The target is apolipoprotein M from Percomorphaceae.

Target sequence: MVCEKLVHPLDQLEPHHLEGKWALVAGSLNHPSSMDSLRLRDSITMYFSNSSEAPAISYTQVNRFGDQCQDLHYNVSVQRSSFTFDVGNRFELTGSFLYTSCPDCVVMQWVVKSKKRLSTDLYLLSRRREVEQQEMEEFKAQLRCYQLPTPVVMDPTKELCPEQPESQPTAAAAAAQTEETTVEQKA

Starting minibinder sequence: MIKFDDLTEEQKEIARAMALTGLPVENGEFFKEDDEWRIIYTLNGERYELPKEDAEDVAEILGLDD

Folding the sequences together gives this model.
Amino acid sequence: MVCEKLVHPLDQLEPHHLEGKWALVAGSLNHPSSMDSLRLRDSITMYFSNSSEAPAISYTQVNRFGDQCQDLHYNVSVQRSSFTFDVGNRFELTGSFLYTSCPDCVVMQWVVKSKKRLSTDLYLLSRRREVEQQEMEEFKAQLRCYQLPTPVVMDPTKELCPEQPESQPTAAAAAAQTEETTVEQKA
Amino acid sequence: MIKFDDLTEEQKEIARAMALTGLPVENGEFFKEDDEWRIIYTLNGERYELPKEDAEDVAEILGLDD
């Protein structure tokens, strides 16, 4: 219950720990429009891959909105427990990994910065679709330390997007198969 | 009105990156009315309008006035 521990970035995140597939279990952020959008997503899957020896990690996020899946692929530079998404220079997306007692979880703090925005997000990711009540209460305590609102808790009965939806290629696969996997739906 | 498909390739790439922040503007329509931007996006058949401050932020990030 001590905020110093709950908000302190980890000294280091084990690189292998991050690899593979994660589901968003819960999230909260202090940007109202982005919070509203989070409430509209049925599920969110995140994939991290250390496919090269460079400090960059491949990141894929798959958002499910009803019957639609949206794949996002970006490189992320990670140093110790801090990260920066490679999103160009029109805005900044950075953050750090925070403490969690859950062995198959990560907690990410994101900071979005542009000329008109400076906002903070906290996300609880897990290899599972749900976490134990004590693990969720720890995350909620972290939110209170950041003065973030009551989280959106993802519904575990909602399906995750398929790893290779025919209409929305992953960025890693899309790099090899650009545009030929973009299929128009017949009206 | 400007639709996502009407954006330049650079602007489209920036719009996709903003989806990481929870703003799915790649489904959006962009209107400049009375010297102010309005942005409306569609998710699962429902339309949502960004508040004025967010629409101006997005327009600035995308360079819609450039």
């Amino acid at each position: 219950m001590v905020c110093e521990k709950l908000v302190h970035p980890l000294d280091q995140l084990e690189p292998h720990h991050l690899e593979g597939k994660w589901a968003l279990v819960a999230g909260s952020l202090n940007h109202p429009s982005s919070m509203d959008s989070l409430r509209l997503r049925d599920s969110i899957t995140m994939y991290f891959s250390n496919s090269s020896e460079a400090p960059a990690i491949s990141y894929t996020q798959v958002n499910r909105f009803g019957d639609q899946c949206q794949d996002l692929h970006y490189n992320v530079s990670v140093q110790r427990s801090s990260f920066t998404f490679d999103v160009g220079n029109r805005f900044e997306l950075t953050g750090s990994f925070l403490y969690t007692s859950c062995p198959d979880c990560v907690v990410m703090q994101w900071v979005v910065k542009s000329k008109k925005r400076l906002s903070t997000d906290l996300y609880l990711l897990s290899r599972r679709r749900e976490v134990e009540q004590q693990e969720m209460e720890e995350f909620k305590a972290q939110l209170r330390c950041y003065q973030l609102p009551t989280p959106v808790v993802m519904d575990p009965t909602k399906e995750l997007c398929p790893e290779q939806p025919e209409s929305q290629p992953t960025a890693a696969a899309a790099a090899a198969q650009t545009e030929e996997t973009t299929v128009e739906q017949k009206a | 009105m400007i639709k996502f498909d009407d954006l330049t390739e650079e602007q489209k790439e920036i719009a996709r990156a903003m989806a990481l922040t929870g703003l799915p503007v790649e489904n959006g329509e962009f209107f400049k009315e009375d010297d102010e931007w309005r942005i409306i996006y569609t998710l699962n058949g429902e339309r949502y309008e960004l508040p004025k401050e967010d629409a101006e932020d997005v327009a600035e990030i995308l360079g819609l006035d450039d």

All structures and binding effects described here were predicted by computation, and none was measured.

The first candidate changed the binder at L43K, E60H and I61E, and predicted binding was reduced. In the second helix, H60 lost the salt bridge to target K115, while E61 gave up packing on target R90 and F91 for hydrogen bonds to S114 and K116. K43 found a salt bridge to target D42, but the pose shifted, and the starting sequence remained the working design.

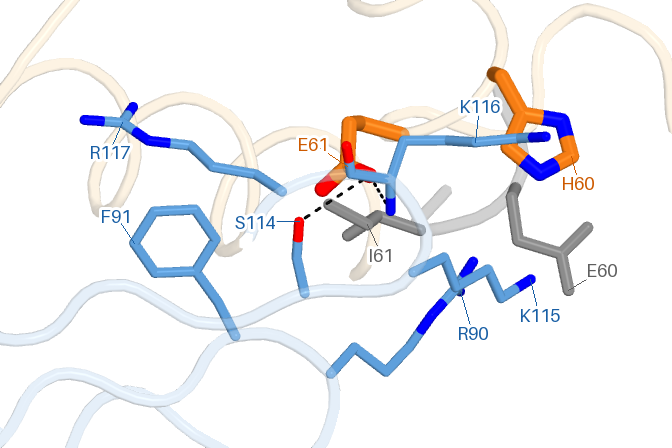
I61E and E60H near target R90, F91 and K115, with old side chains gray, new ones orange and target residues blue. Here and below, any dashes link polar atoms that lie close in one sampled model; the text goes by what most predictions agree on, which may be fewer bonds.

With E26Q, L43K and E60Y, the modelled interaction got weaker. Q26 kept the loop's hydrogen bond to target Q70. However, K43, on the second strand, no longer packed on target F65, and the uncharged Y60 could not form a salt bridge with target K115. Either loss may have mattered.

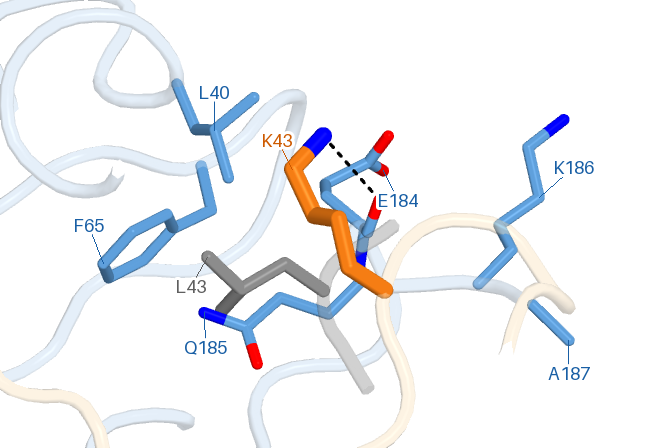
L43K beside target L40 and F65.

A19I, T21F and N44Q left predicted binding essentially unchanged. I19 extended its packing from target L72 to Q70, F21 reached target R117, and Q44 settled against target F65. Lost packing at binder L23 and I61 may have offset these additions, and the changes were not kept.

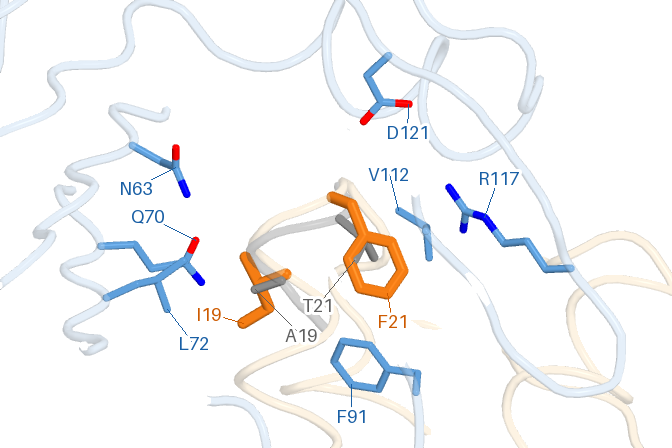
T21F and A19I among target Q70, L72, F91 and V112.

The candidate carrying A19N, L20W and I61E had sharply reduced predicted binding. L20, in the first helix, had nestled among target Q61, L72, Y74, F85 and L93. Tryptophan reached target W110 but retained only Y74 and L93 of the old partners, suggesting a poor fit for its broad ring. N19 made little contact, and E61 again left target F91.

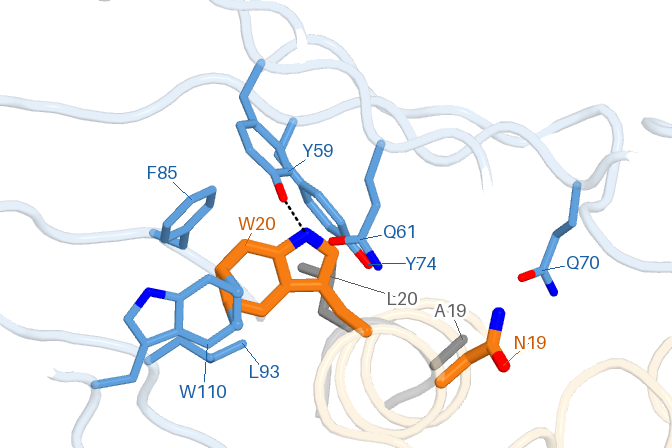
L20W and A19N with target Q70, Y74, F85, L93 and W110.

After A17V, E26T and D54T, predicted binding was about unchanged, so the working design stayed. V17 added hydrophobic packing on target F85 and L93 but lost the backbone hydrogen bond to Y74, and binder L20 lost contact with target Y74 and L93. The two threonines preserved hydrogen bonds to target Q70 and S33, so small polar groups seemed acceptable at both positions.

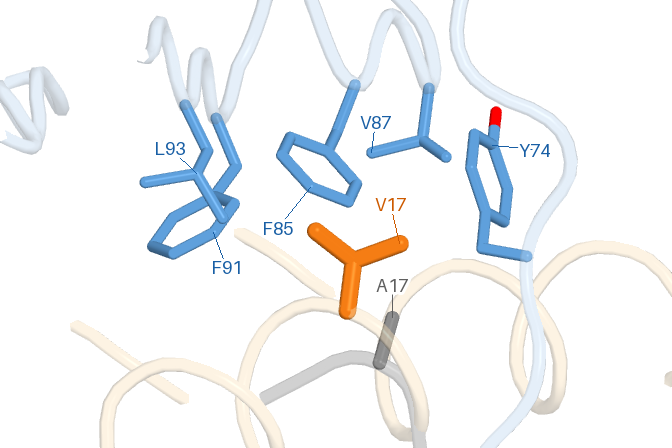
A17V against target Y74, F85, V87, F91 and L93.

Y48W, E56M and D57L made the modelled interaction much weaker. W48 packed on target L40 as tyrosine had, and position 56 had hardly been engaged. The clearest difference was in the second helix, where L57 lay against target K116 and R117, unable to hydrogen-bond to S114. An acidic side chain probably suited these basic neighbours better.

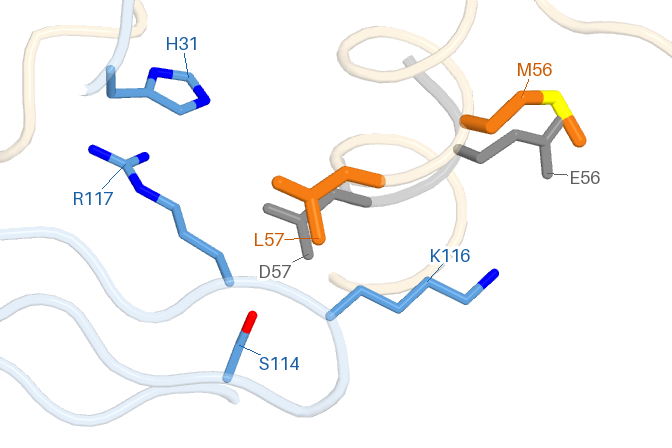
D57L and E56M near target S114, K116 and R117.

A15V, T21H and D57E reduced predicted binding. Position 15 stayed clear of the target, and H21 added packing on target W110. The longer E57 exchanged its hydrogen bond to target S114 for one to H31 and a salt bridge to R117, while binder M18 lost target F91. Preserving the negative charge was not enough in this combination.

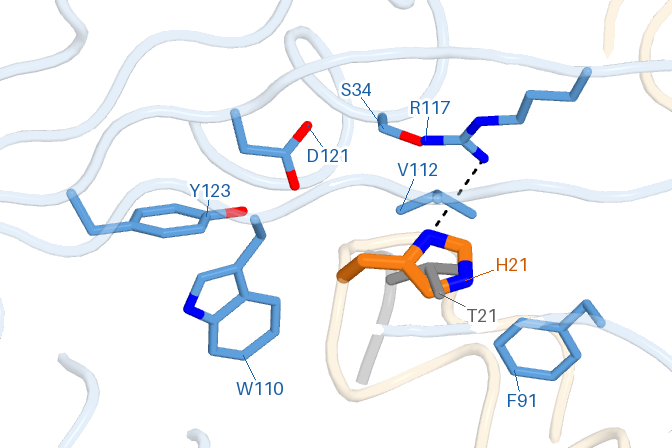
T21H among target S34, F91, W110 and V112.

When E13D, A17I and L43F were combined, the modelled interaction weakened. D13 gained a backbone hydrogen bond to target Y74, and I17 found no partners beyond alanine's. F43 kept target F65 but let go of L40, and binder I14 and I61 both lost target R90, so the extra bulk came with a less complete interface.

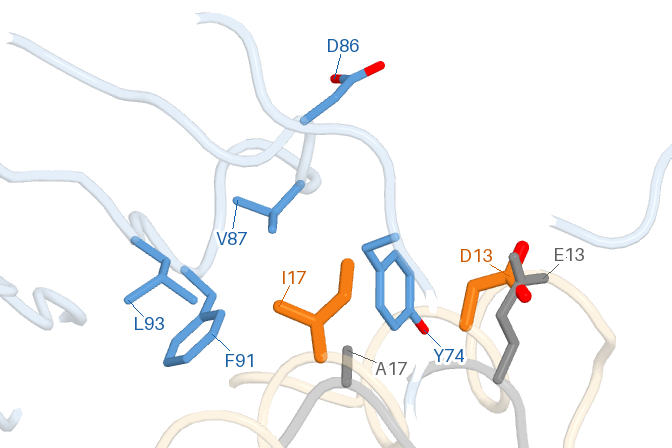
A17I and E13D near target Y74, V87 and F91.

Predicted binding was reduced with A17S, P24S and D54F. S17 retained alanine's contacts, though with a hydroxyl in hydrophobic surroundings, and S24 only grazed the target. F54 replaced the hydrogen bonds to target H31 and S33 with packing on H31, P32 and S33, plausibly a poor trade on this polar patch.

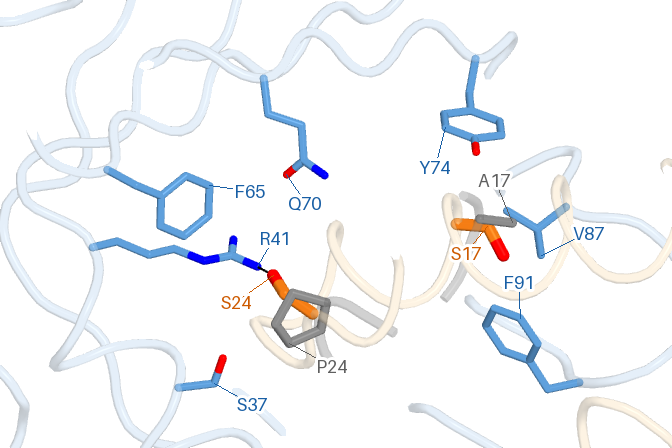
A17S and P24S with target S37, F65, Y74 and F91.

A17L, M18L and D57E gave a weaker modelled interaction. L18 still packed on target F91, and E57 held target S114 while moving from K116 to R117. L17 reached target F85 and L93, but binder L20 lost L93, as it had with V17, suggesting that the two positions competed for space. Binder I61 also lost target R90.

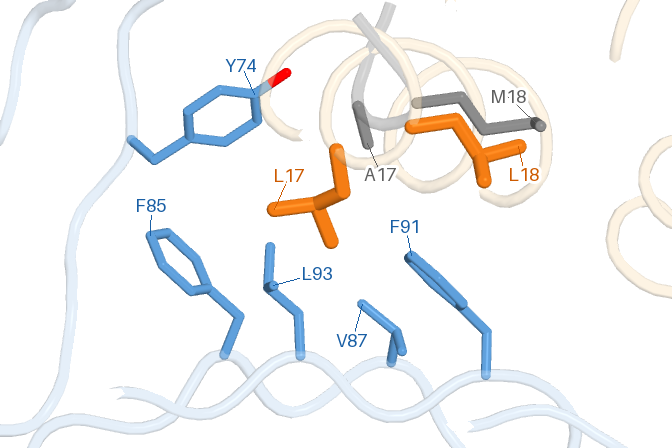
A17L and M18L against target Y74, F85, F91 and L93.

With R16Y, L20R and D57S, predicted binding was greatly reduced. No reliable binding arrangement emerged, so the new contacts could not be assessed. Putting a charge into the largely hydrophobic pocket that held binder L20 was a likely cause, although the other changes may have contributed.

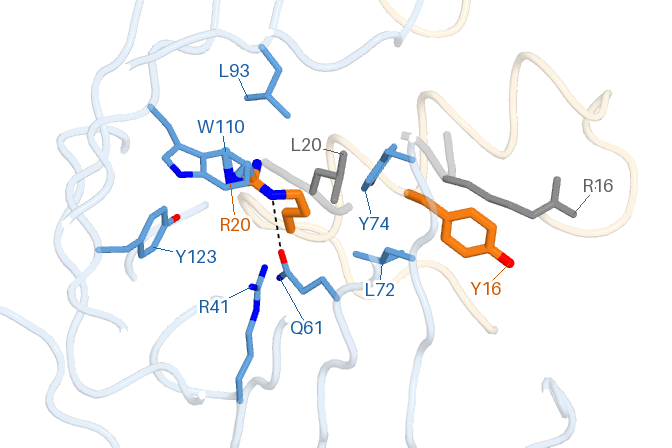
L20R and R16Y with target L72, Y74, L93 and W110.

The modelled interaction got far weaker with E13D, E26D and D54L. D13 again bonded through its backbone to target Y74, and D26 retained target Q70. L54, however, only packed on target S33 and lacked both of aspartate's hydrogen bonds. The binder's T21 and L23 also lost contacts, with target S34, V112 and H31, hinting that this whole edge had loosened.

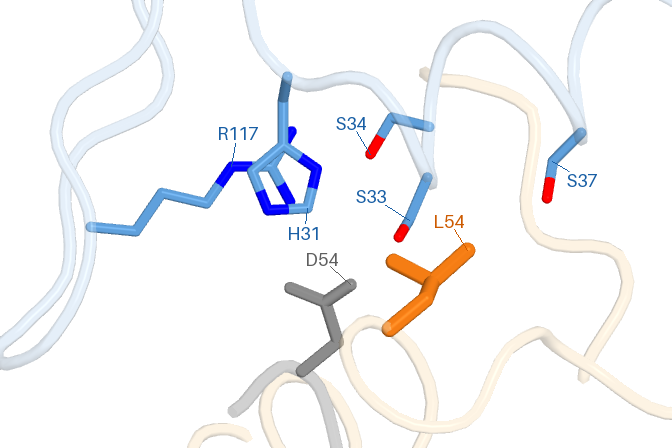
D54L near target H31, S33 and S34.

A19G, L50S and I61Q reduced predicted binding. G19 made a backbone hydrogen bond to target R41 but had no side chain to rest on L72, and glycine also tends to destabilize helices. S50 lost a marginal contact with target S33. Q61 on the binder held target R90 and S114 but, like E61, did not pack on F91.

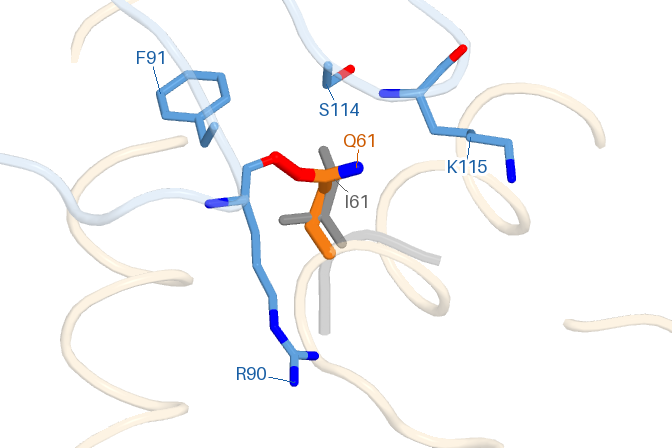
I61Q beside target R90, F91 and S114.

R16N, L23A and L43I improved predicted binding. N16 packed on target L72 and Y74, which arginine had only brushed, and I43 kept both target L40 and F65. A23 gave up target H31 and S33, yet nearby binder A19 and L20 gained backbone hydrogen bonds to target R41 and Q61, and L20 reached W110. Smaller side chains may have let the helix seat better, though similar gains had appeared in weaker candidates. All three changes entered the working design.

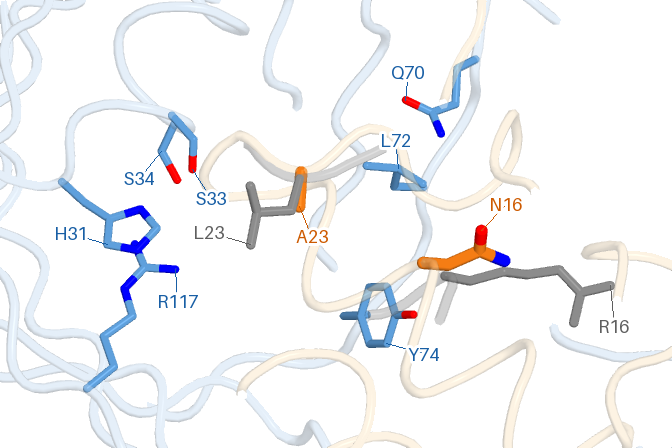
R16N and L23A with target H31, S33, L72 and Y74.

Against this new working design, M18R, A19V and E56D made the modelled interaction much weaker. V19 kept alanine's contacts, and D56 remained peripheral. R18 abandoned packing on target F91 and brought a positive charge close to target R117, a plausible double penalty. Binder T21 also lost a hydrogen bond to target D121.

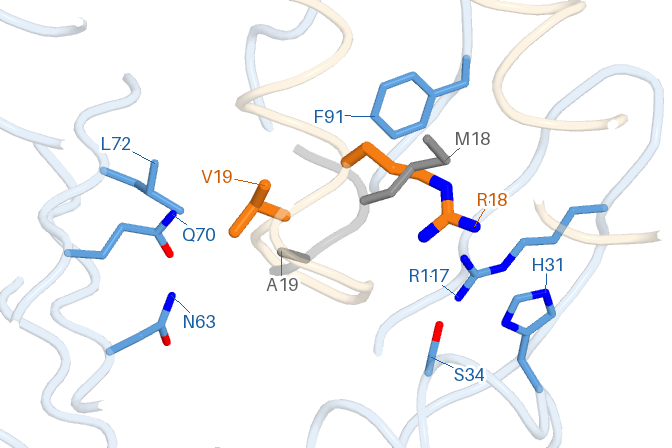
A19V and M18R near target L72, F91 and R117.

D54Y, L62M and D66S strongly reduced predicted binding. Y54 packed on target H31 and S33 without hydrogen-bonding to them, echoing the other large replacements there. At the binder's C-terminus, S66 lost the salt bridge to target R90. New bonds to that arginine from binder E10 and the M62 backbone apparently did not compensate.

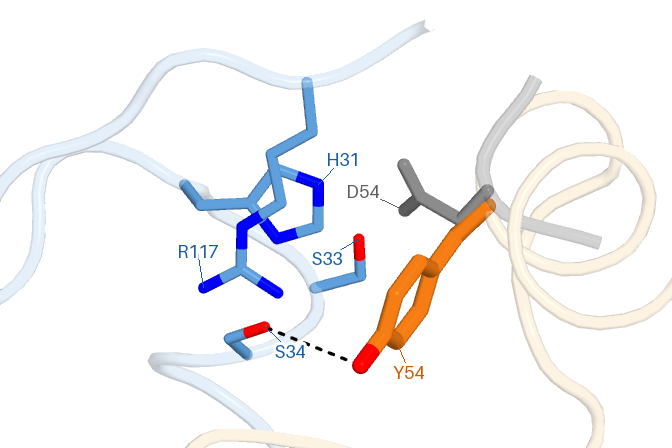
D54Y beside target H31 and S33.

For A19M, L20I and T21F, the modelled interaction was far weaker. M19 lost the backbone hydrogen bond to target R41, and I20 no longer packed on target Y59, Q61 or L72. F21 gained packing but forfeited hydrogen bonds to target S34 and D121. Because T21F had appeared in a neutral candidate on the starting sequence, suspicion fell more on the altered shape at position 20, although nothing isolated it.

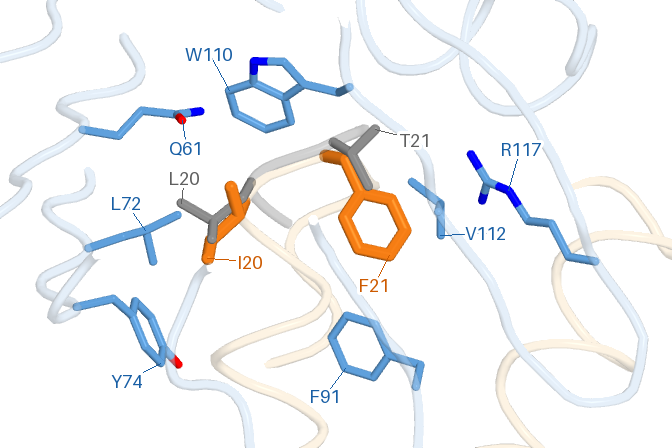
L20I and T21F among target Q61, L72, Y74, F91 and W110.

E26N, Y48H and I61R improved predicted binding, and this candidate became the working design. N26 maintained the hydrogen bond to target Q70, and H48 stayed on target L40. Unlike glutamate or glutamine, R61 retained packing on target F91, perhaps through its long aliphatic stem, despite the like charge of target R117 nearby. Binder I14 gained packing on target F91, and binder A19 and A23 added backbone hydrogen bonds to target N63 and S37. No single change could be credited.

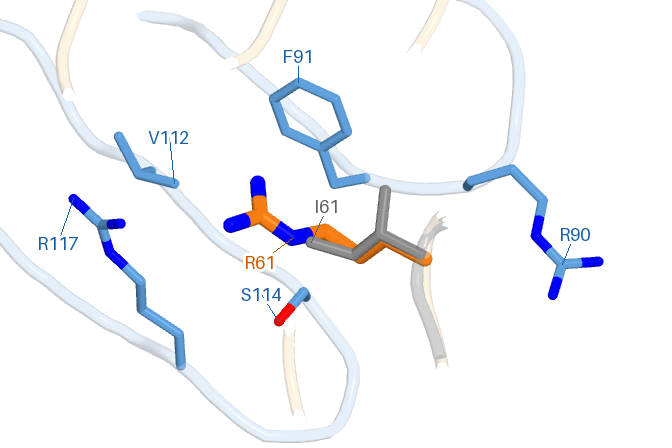
I61R near target R90, F91, S114 and R117.

The best design overall carried R16N, L23A, E26N, L43I, Y48H and I61R, with improved predicted binding over the start and a confidently modelled interface.

Final sequence: MIKFDDLTEEQKEIANAMALTGAPVNNGEFFKEDDEWRIIYTINGERHELPKEDAEDVAERLGLDD

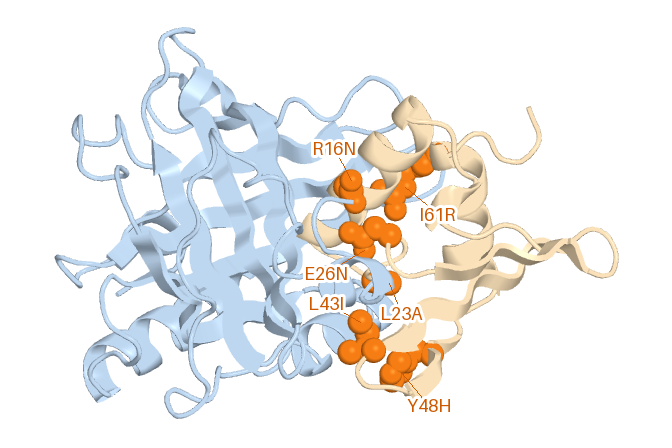
The final complex, with the target pale blue, the binder pale orange and the changed side chains as orange spheres.

For this target, the predictions favored a first helix anchored by leucine at binder position 20, in the pocket formed by target Y59, Q61, L72, Y74, F85, L93 and W110. Around it they favored small residues at 17 and 19, methionine at 18 against target F91, and threonine at 21 hydrogen-bonding to target D121 and Y123. N16, A23 and an aliphatic residue at 43, bridging target L40 and F65, belonged to the best combination. Position 26 reached target Q70 with every polar side chain tried.

In the second helix and tail, the predictions favored short hydrogen-bonding groups at 54 for target H31 and S33 and at 57 for S114, acids at 60 and 66 for target K115 and R90, and a side chain at 61 that packed on target F91. Since changes always came in groups, these preferences remain inferences. The modelled results argued against replacing binder L20, putting a charge at 18, placing bulky hydrophobic groups at 54 or 57, and trading established hydrogen bonds for extra packing.